The target is an N-acetyltransferase from Eubacteriales.

Target sequence: MLKNISASDKNLFVELSEEFYRSPAVLHKIPVRNHSATFDELINGGGVYLDGFFVFHEGELAGYCLVGKGFSPECGGKVVWIEEIYLREPFRSKGIGRSLFAEIFKRYGETKRFRLEVEPSNARAAALYTSLGFKKLNYVQYIFEPIEN

Starting binder sequence: MRLRYRRRVRLYEFADGSYLVEVSLRRLDTGRRYYASEQLSPDEYRRRSPRTRRRLVRRLARRAAAALRR

Modelled complex:
Amino acid sequence: MLKNISASDKNLFVELSEEFYRSPAVLHKIPVRNHSATFDELINGGGVYLDGFFVFHEGELAGYCLVGKGFSPECGGKVVWIEEIYLREPFRSKGIGRSLFAEIFKRYGETKRFRLEVEPSNARAAALYTSLGFKKLNYVQYIFEPIEN
Amino acid sequence: MRLRYRRRVRLYEFADGSYLVEVSLRRLDTGRRYYASEQLSPDEYRRRSPRTRRRLVRRLARRAAAALRR
Repeated sequence: MLKNISASDKNLFVELSEEFYRSPAVLHKIPVRNHSATFDELINGGGVYLDGFFVFHEGELAGYCLVGKGFSPECGGKVVWIEEIYLREPFRSKGIGRSLFAEIFKRYGETKRFRLEVEPSNARAAALYTSLGFKKLNYVQYIFEPIEN
Repeated sequence: MRLRYRRRVRLYEFADGSYLVEVSLRRLDTGRRYYASEQLSPDEYRRRSPRTRRRLVRRLARRAAAALRR
């Protein structure tokens, strides 16, 4: 189901990432260079921050996923962030998303906490996550983005 | 009236020597796009003649077109 993204796969990854960011599931466009920066991190980052996989179903390319990696003092252990999951339309609502989470849980079996973000309006995704055992965190998130000099 | 499509065929080679054959159709009246693909082992790819590979492309294209009619 999961195929590692390799250095020769830049064009395929960037095409899939662009498909995802143009889809209704994504609220914000990103600069074109961000797709390449993500690929460079996947290939050159040594697996410290980010892992990425192509998702295959029955010999067809269904999409990709990205997971972030970190450590949580609160959990006393490793945390995996489900950063992005993109499935092409033919592969949605067929249980493939559920199978993908099962594969991720197995692949990262020593993880203390899996985290993800979902837009409040995405009730279908939230229902899936609840059915998988995810619980809402009661923290409010804030961001600050420094201006580049 | 028959639906009109723009077809794109892509071949991707993976580091393990396997290949992905992908057909993308874009329906010209709506802009909707559908992707159909098949992964081939190195041996499967080498064994396919130009005729056999063209048959694969047509099958993938028919699958994508069927999905776009719905």

Every structure and effect on binding described here is computed by a model, not measured.

## Trial 1: S37T

Problem: Binder S37, on strand 3, hydrogen-bonds to the backbone of target L61. What does S37T do?

Solution: It is predicted to be beneficial and becomes the incumbent, the design that later mutations build on. T37 keeps the hydrogen bond and also rests against L61, probably through its added methyl. Elsewhere, binder Y12 meets target N11, and binder R10 loses its salt bridge to target E15.

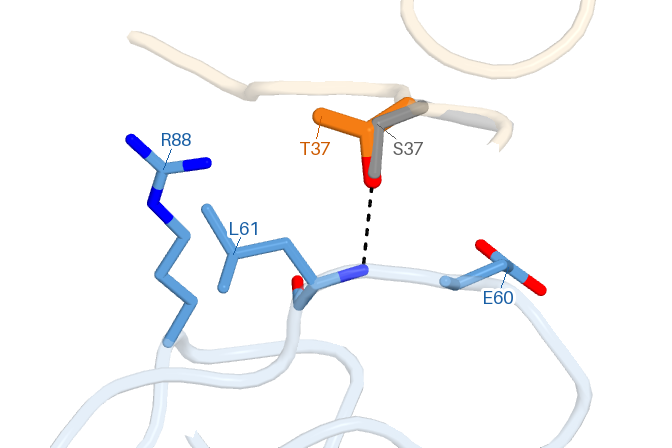
S37T near target E60, L61 and R88, with the old side chain gray, the new one orange and target residues blue. The close-ups each come from a single predicted structure, whose polar contacts are dashed; the description keeps to bonds found in a majority of the models.

## Trial 2: Y12H+E38R

Problem: Binder Y12, on strand 1, contacts target N11 and L12 and hydrogen-bonds to E15, while binder E38 grazes target G59. How does Y12H+E38R fare?

Solution: It ranks higher, and both mutations are carried forward. H12 hydrogen-bonds to target D9 and lies against D9 and L12; R38 stays peripheral. Binder R10 regains its bridge to E15, and both it and binder L20 now reach L12. The smaller ring may let these neighbors settle, though neither mutation is tested alone.

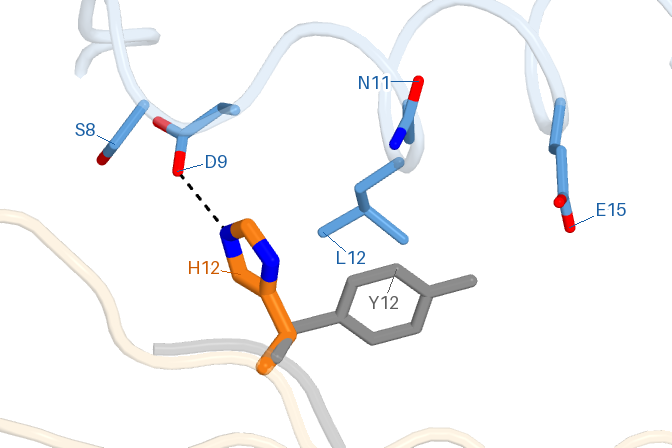
Y12H beside target D9, N11, L12 and E15.

## Trial 3: E22K+Y34R+Q39R

Problem: Binder E22, on strand 2, pairs with target R88 near target E15. On strand 3, Y34 touches target P90, and Q39 contacts target F56 and G59, bonding to G59 backbone to backbone. What follows from E22K+Y34R+Q39R?

Solution: The variant ranks far lower, and the model cannot place it reliably. Positive charge facing target R88 may contribute, but the effects cannot be separated.

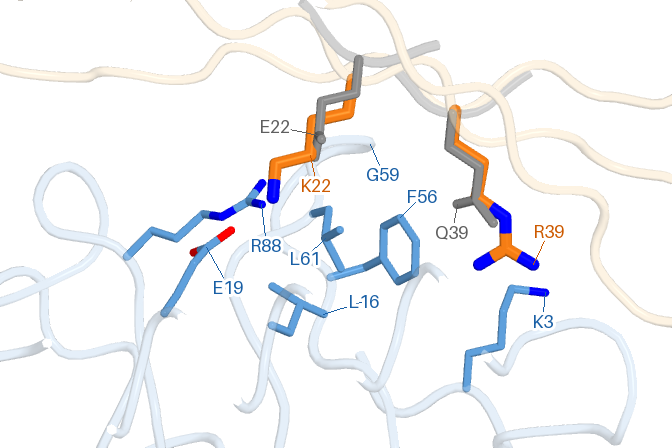
Q39R and E22K overlaid on the earlier pose, near target F56, G59 and R88.

## Trial 4: F14V

Problem: Binder F14, on strand 1, nestles among target K3, D9, L12, F54 and F56. What is the effect of F14V?

Solution: It is predicted to diminish binding greatly, leaving no dependable pose. Valine is probably too short to fill this largely hydrophobic pocket.

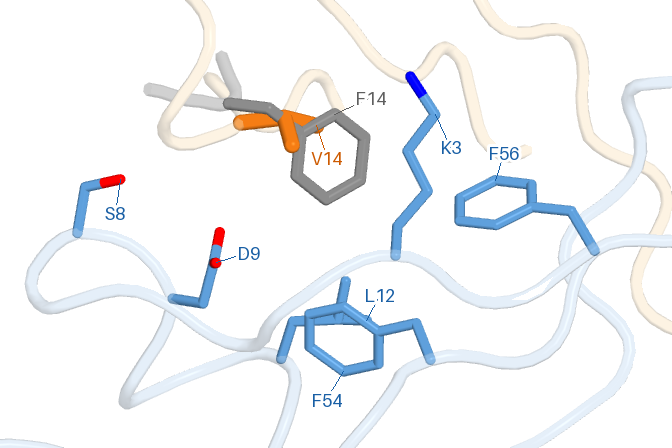
F14V among target K3, D9, L12, F54 and F56.

## Trial 5: A67Y

Problem: Binder A67, on helix 2, has no consistent contact with the target. How does A67Y compare?

Solution: It is predicted to be neutral, so the incumbent stays. Y67 reaches target P90, but that contact apparently adds little.

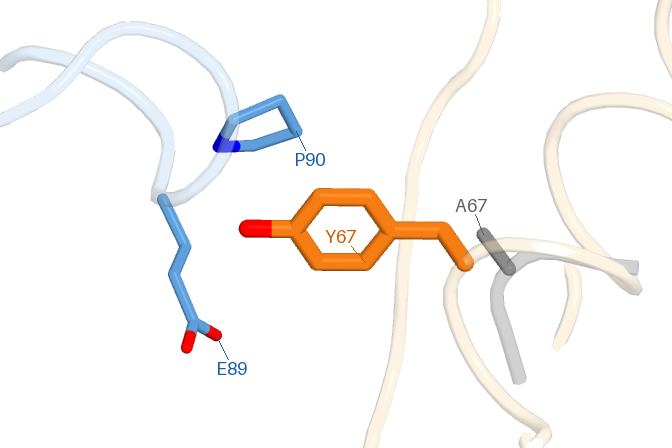
A67Y next to target E89 and P90.

## Trial 6: F14Y

Problem: Binder F14 sets its ring against target L12, F54 and F56, alongside K3 and D9. What happens with F14Y?

Solution: The variant is expected to be a much weaker binder, and its placement is uncertain. The pocket may offer the added hydroxyl neither room nor a hydrogen-bond partner.

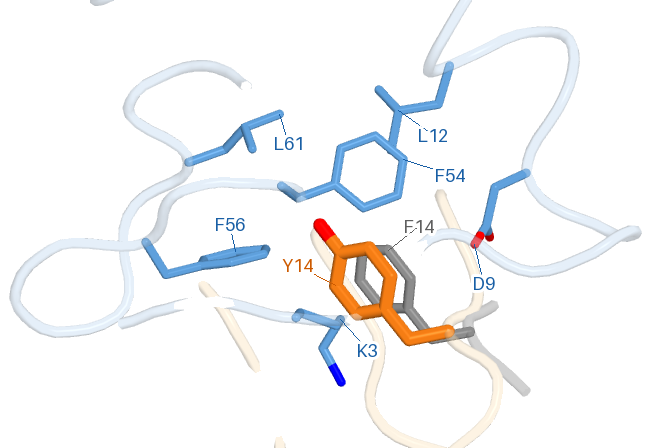
F14Y overlaid on the earlier pose, among target L12, F54 and F56.

## Trial 7: D16E+Y34N+Y35L

Problem: Binder loop residue D16 pairs with target K3, and binder Y34 touches target P90. Binder Y35 lies against target E19 and R88, hydrogen-bonding to E19. Where does D16E+Y34N+Y35L rank?

Solution: It ranks lower. E16 keeps the salt bridge, but N34 hardly reaches P90 and L35 retains only R88. Binder T37 gains a backbone hydrogen bond to target E60, while packing thins at binder R10, T37 and Q39. Losing the tyrosines' reach is a plausible cause.

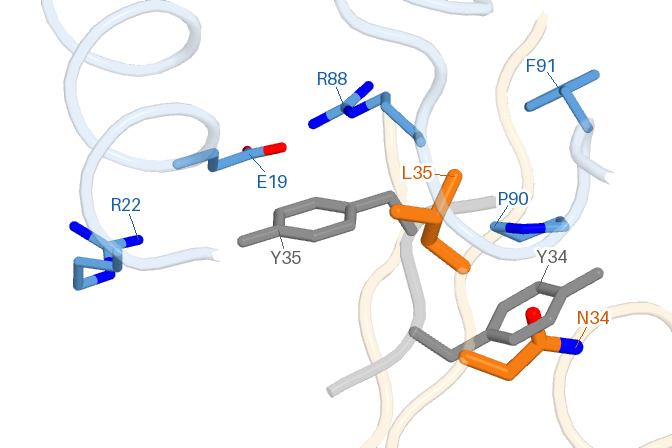
Y35L and Y34N near target E19, R88 and P90.

## Trial 8: R10E

Problem: Binder R10, on strand 1, leans on target L12 and forms a salt bridge with target E15. What does R10E change?

Solution: The mutation is predicted to be deleterious. E10 puts a negative charge near E15, so repulsion is the likely reason. Binder R8 also loses its bridge to E15, and binder Q39 its packing against target G59.

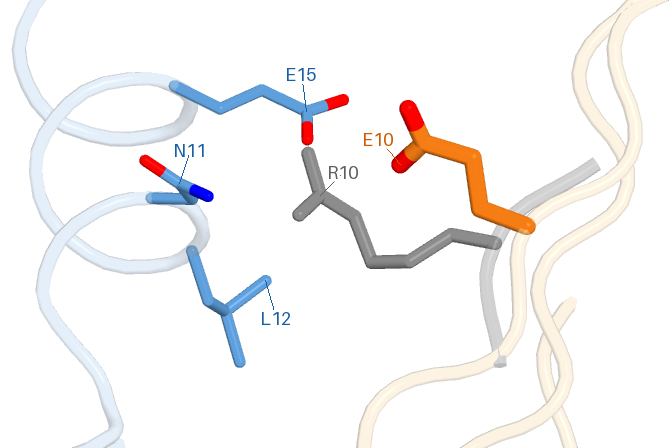
R10E beside target N11, L12 and E15.

## Trial 9: R10K+T37Y+R63Y

Problem: Binder R10 engages target L12 and E15, binder T37 holds target L61, and R63 on binder helix 2 pairs with target E60. How does R10K+T37Y+R63Y do?

Solution: It ranks far lower. K10 keeps the E15 bridge, Y63 only skims E60, and Y37 contacts target L12, L61 and R88, hydrogen-bonding to E15 instead of the L61 backbone. Binder Y35 and R70 gain polar contacts, but binder H12 leaves L12 and binder E22 leaves R88. The bulky Y37 may displace its neighbors, and the lost E60 bridge may also matter.

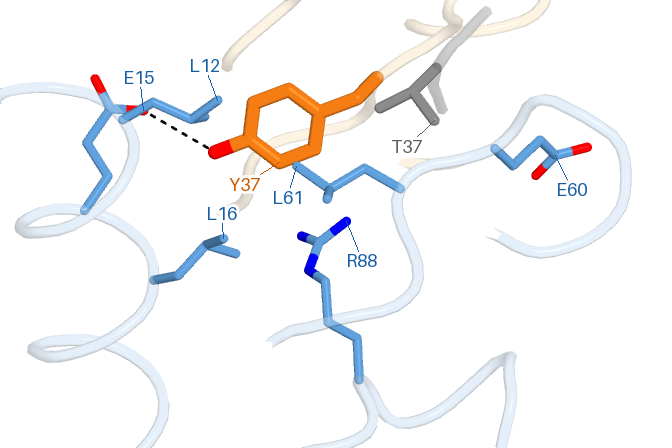
T37Y among target L12, E15, L61 and R88.

## Trial 10: E13N+F14H

Problem: Binder E13 brushes target S8 and D9, while binder F14 fills the pocket at target F54 and F56. What comes of E13N+F14H?

Solution: Predicted binding diminishes sharply, with no trustworthy arrangement of the complex. Histidine's smaller, more polar ring probably suits the pocket poorly, though E13N could contribute.

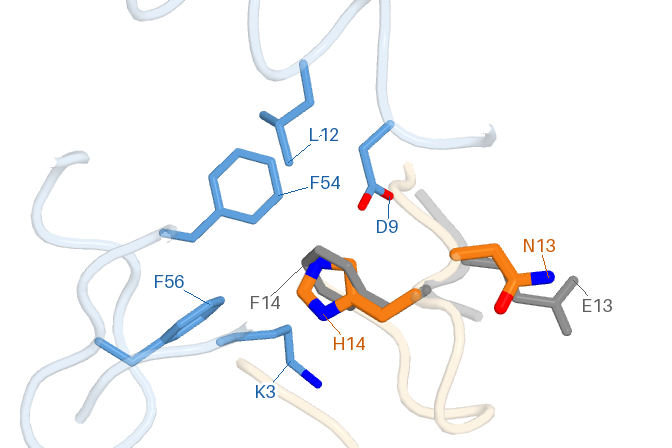
F14H and E13N overlaid on the earlier pose, near target D9, F54 and F56.

## Trial 11: T37V+R63N

Problem: Binder T37 hydrogen-bonds to the backbone of target L61, and binder R63 bridges to target E60. How does T37V+R63N fare?

Solution: The pair is predicted to be strongly deleterious, and the docking is unresolved. Valine has threonine's shape without its hydroxyl, and asparagine lacks arginine's charge; either loss could be responsible.

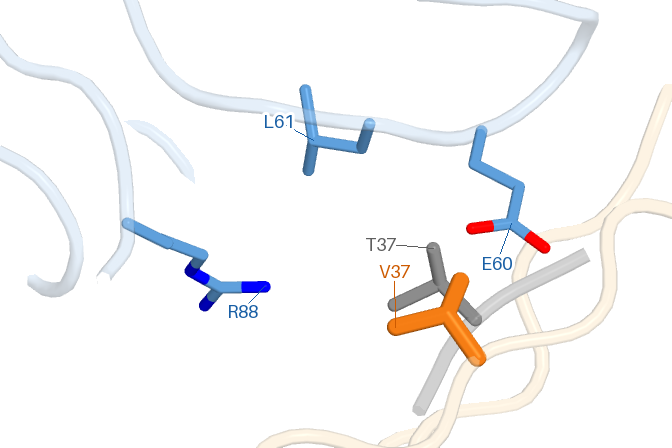
T37V near target E60, L61 and R88.

## Trial 12: F14L+T37I

Problem: Binder F14 sits against target F54 and F56, and binder T37 bonds to target L61. What does F14L+T37I yield?

Solution: A much weaker binder is expected, and its contacts cannot be read with confidence. Both new side chains are hydrophobic, which suggests that greasiness alone cannot replace the flat ring, the hydroxyl, or both.

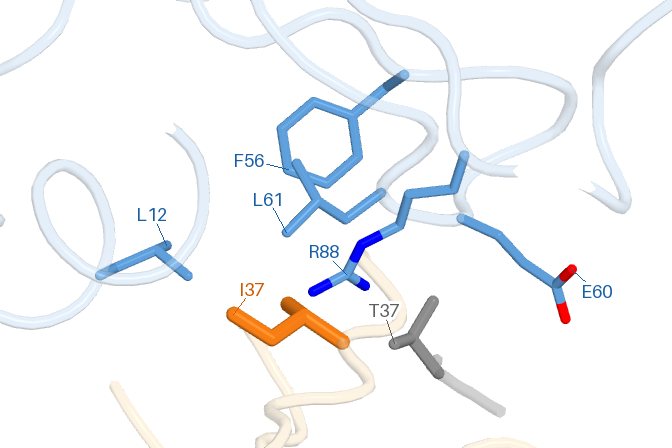
T37I near target L12, F56 and L61.

## Trial 13: E13G+Y34D+Q39V

Problem: Binder E13 skims target S8 and D9, binder Y34 rests on target P90, and binder Q39 meets target F56 and G59. Where does E13G+Y34D+Q39V land?

Solution: It ranks lower. V39 preserves the contacts of Q39 and G13 remains marginal, but D34 scarcely meets P90, and binder L20 loses F56. The missing ring may matter, as may glycine's tendency to loosen a strand.

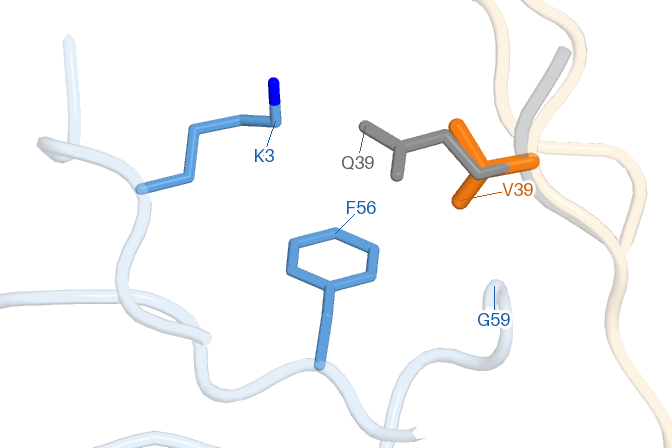
Q39V beside target K3, F56 and G59.

## Trial 14: Y35W

Problem: Binder Y35 lies along target E19 and R88 and hydrogen-bonds to E19. What is the effect of Y35W?

Solution: The prediction is neutral, and Y35 stays. W35 makes the same contacts, presumably because tryptophan also combines an aromatic face with a hydrogen-bond donor.

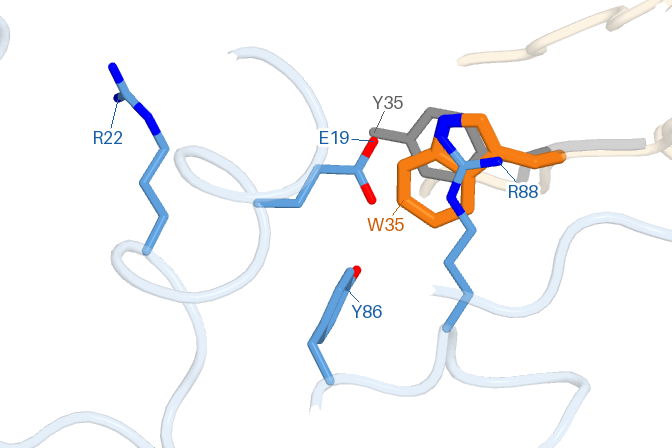
Y35W near target E19, R22, Y86 and R88.

## Trial 15: L20R

Problem: Binder L20, on strand 2, presses against target L12, F56 and L61. What happens with L20R?

Solution: It ranks far below the incumbent, with no convincing bound position. Burying a long, charged side chain in this hydrophobic patch is probably costly.

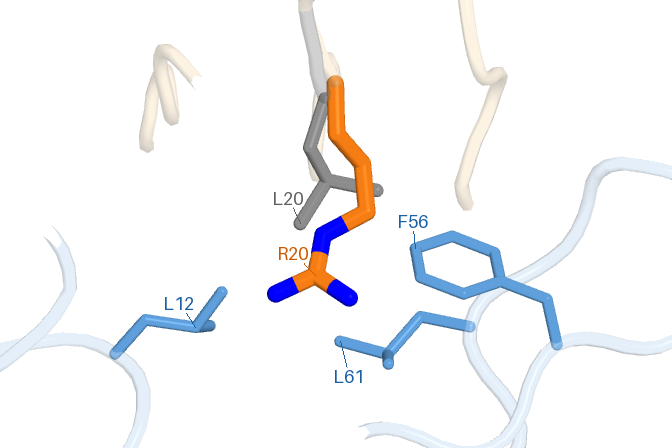
L20R overlaid on the earlier pose, facing target L12, F56 and L61.

## Trial 16: L20I+Y35L

Problem: Binder L20 covers target L12, F56 and L61, while binder Y35 engages target E19 and R88. How does L20I+Y35L compare?

Solution: It is predicted to diminish binding greatly, and the model settles on no reliable complex. L35 cannot hydrogen-bond to E19 through its side chain, and isoleucine's earlier branch may fit the patch poorly. Neither mutation is isolated.

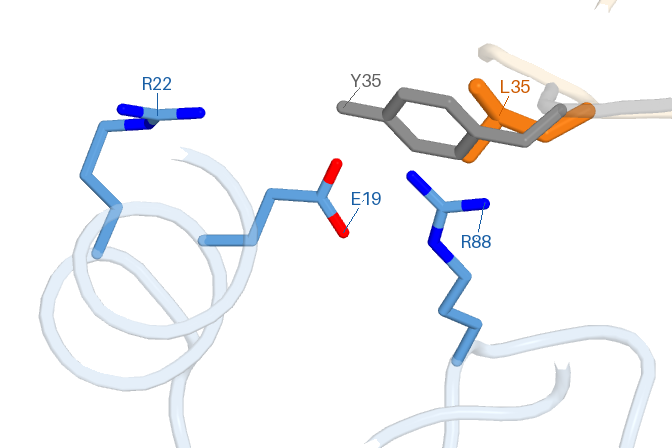
Y35L near target E19, R22 and R88.

## Trial 17: R8Y+R10N+F14Y

Problem: On binder strand 1, R8 and R10 pair with target E15, and F14 occupies the pocket by target F54. What does R8Y+R10N+F14Y do?

Solution: It ranks far lower and has no well-defined pose. F14Y alone has a similar effect and may suffice as an explanation, so the cost of removing the charges is unclear.

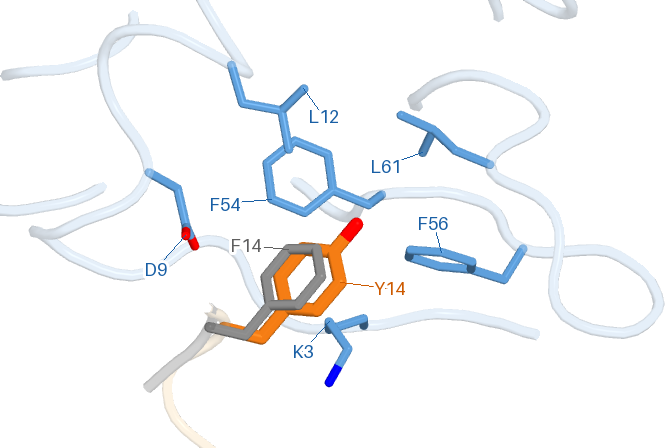
F14Y overlaid on the earlier pose, near target K3, L12, F54 and F56.

## Trial 18: E22M+R63K+A67Y

Problem: Binder E22 bridges to target R88 while close to the like-charged target E15. Binder R63 pairs with target E60, and binder A67 has no lasting contact. What follows from E22M+R63K+A67Y?

Solution: The combination is predicted to boost binding and becomes the incumbent. M22 touches target L12, K63 keeps the E60 bridge, and Y67 lies against target E89 and P90, hydrogen-bonding to E89. Binder Y34 and Y35 gain packing and hydrogen bonds, respectively, with R88, while binder R8 loses E15 and binder R10 loses L12. Removing the acid may relieve repulsion and free R88 for the tyrosines. A67Y alone is predicted to be neutral, so the gain seems to need at least one of the other mutations.

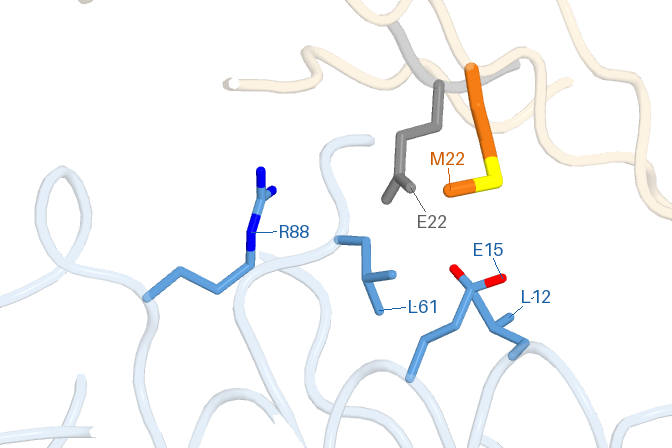
E22M among target L12, E15, L61 and R88.

## Trial 19: L11E+Q39L

Problem: Binder L11 has no persistent target contact, while binder Q39 meets target F56 and G59. How does L11E+Q39L fare?

Solution: It is predicted to be neutral and is not kept. E11 stays out of the interface, while L39 retains the old contacts and adds target K3; binder Y34 loses target R88. The hydrogen bond to G59 uses only backbone atoms, which may explain why it survives.

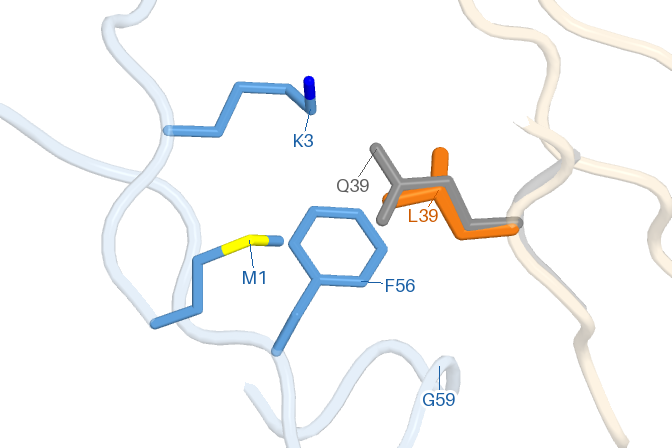
Q39L beside target K3, F56 and G59.

## What the predictions favor

The best design carries Y12H+E22M+T37 in place of S37, together with E38R+R63K+A67Y. It ranks far higher than the start and has a confidently predicted interface.

Final binder sequence: MRLRYRRRVRLHEFADGSYLVMVSLRRLDTGRRYYATRQLSPDEYRRRSPRTRRRLVRRLARKAAAYLRR

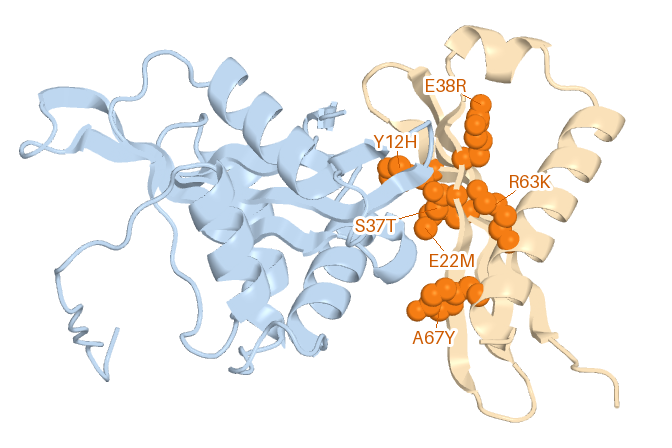
The final complex, with the target pale blue, the binder pale orange and side chains that differ from the start as orange spheres.

The predictions favor a binder sheet that covers target L12, F54, F56 and L61 with closely fitting hydrophobic side chains: phenylalanine at position 14 and leucine at 20. Next to these, they favor threonine at 37, whose hydroxyl can reach the target L61 backbone. Position 39 bonds through its backbone to target G59 and accepts glutamine or leucine.

Around this center, the favored binder has positive side chains at 10 and 63 for target E15 and E60, an acid at 16 for target K3, tyrosine at 34 for target P90, and an aromatic hydrogen-bond donor at 35 for target E19 and R88. Binder H12, M22 and Y67 are supported only as parts of combinations.

The predictions argue against smaller or more polar residues at 14, arginine at 20 and an acid at 10. Combinations that remove the rings at 34 or 35, or replace T37, also rank lower. Added contacts alone do not ensure a higher rank, especially when existing ones are lost.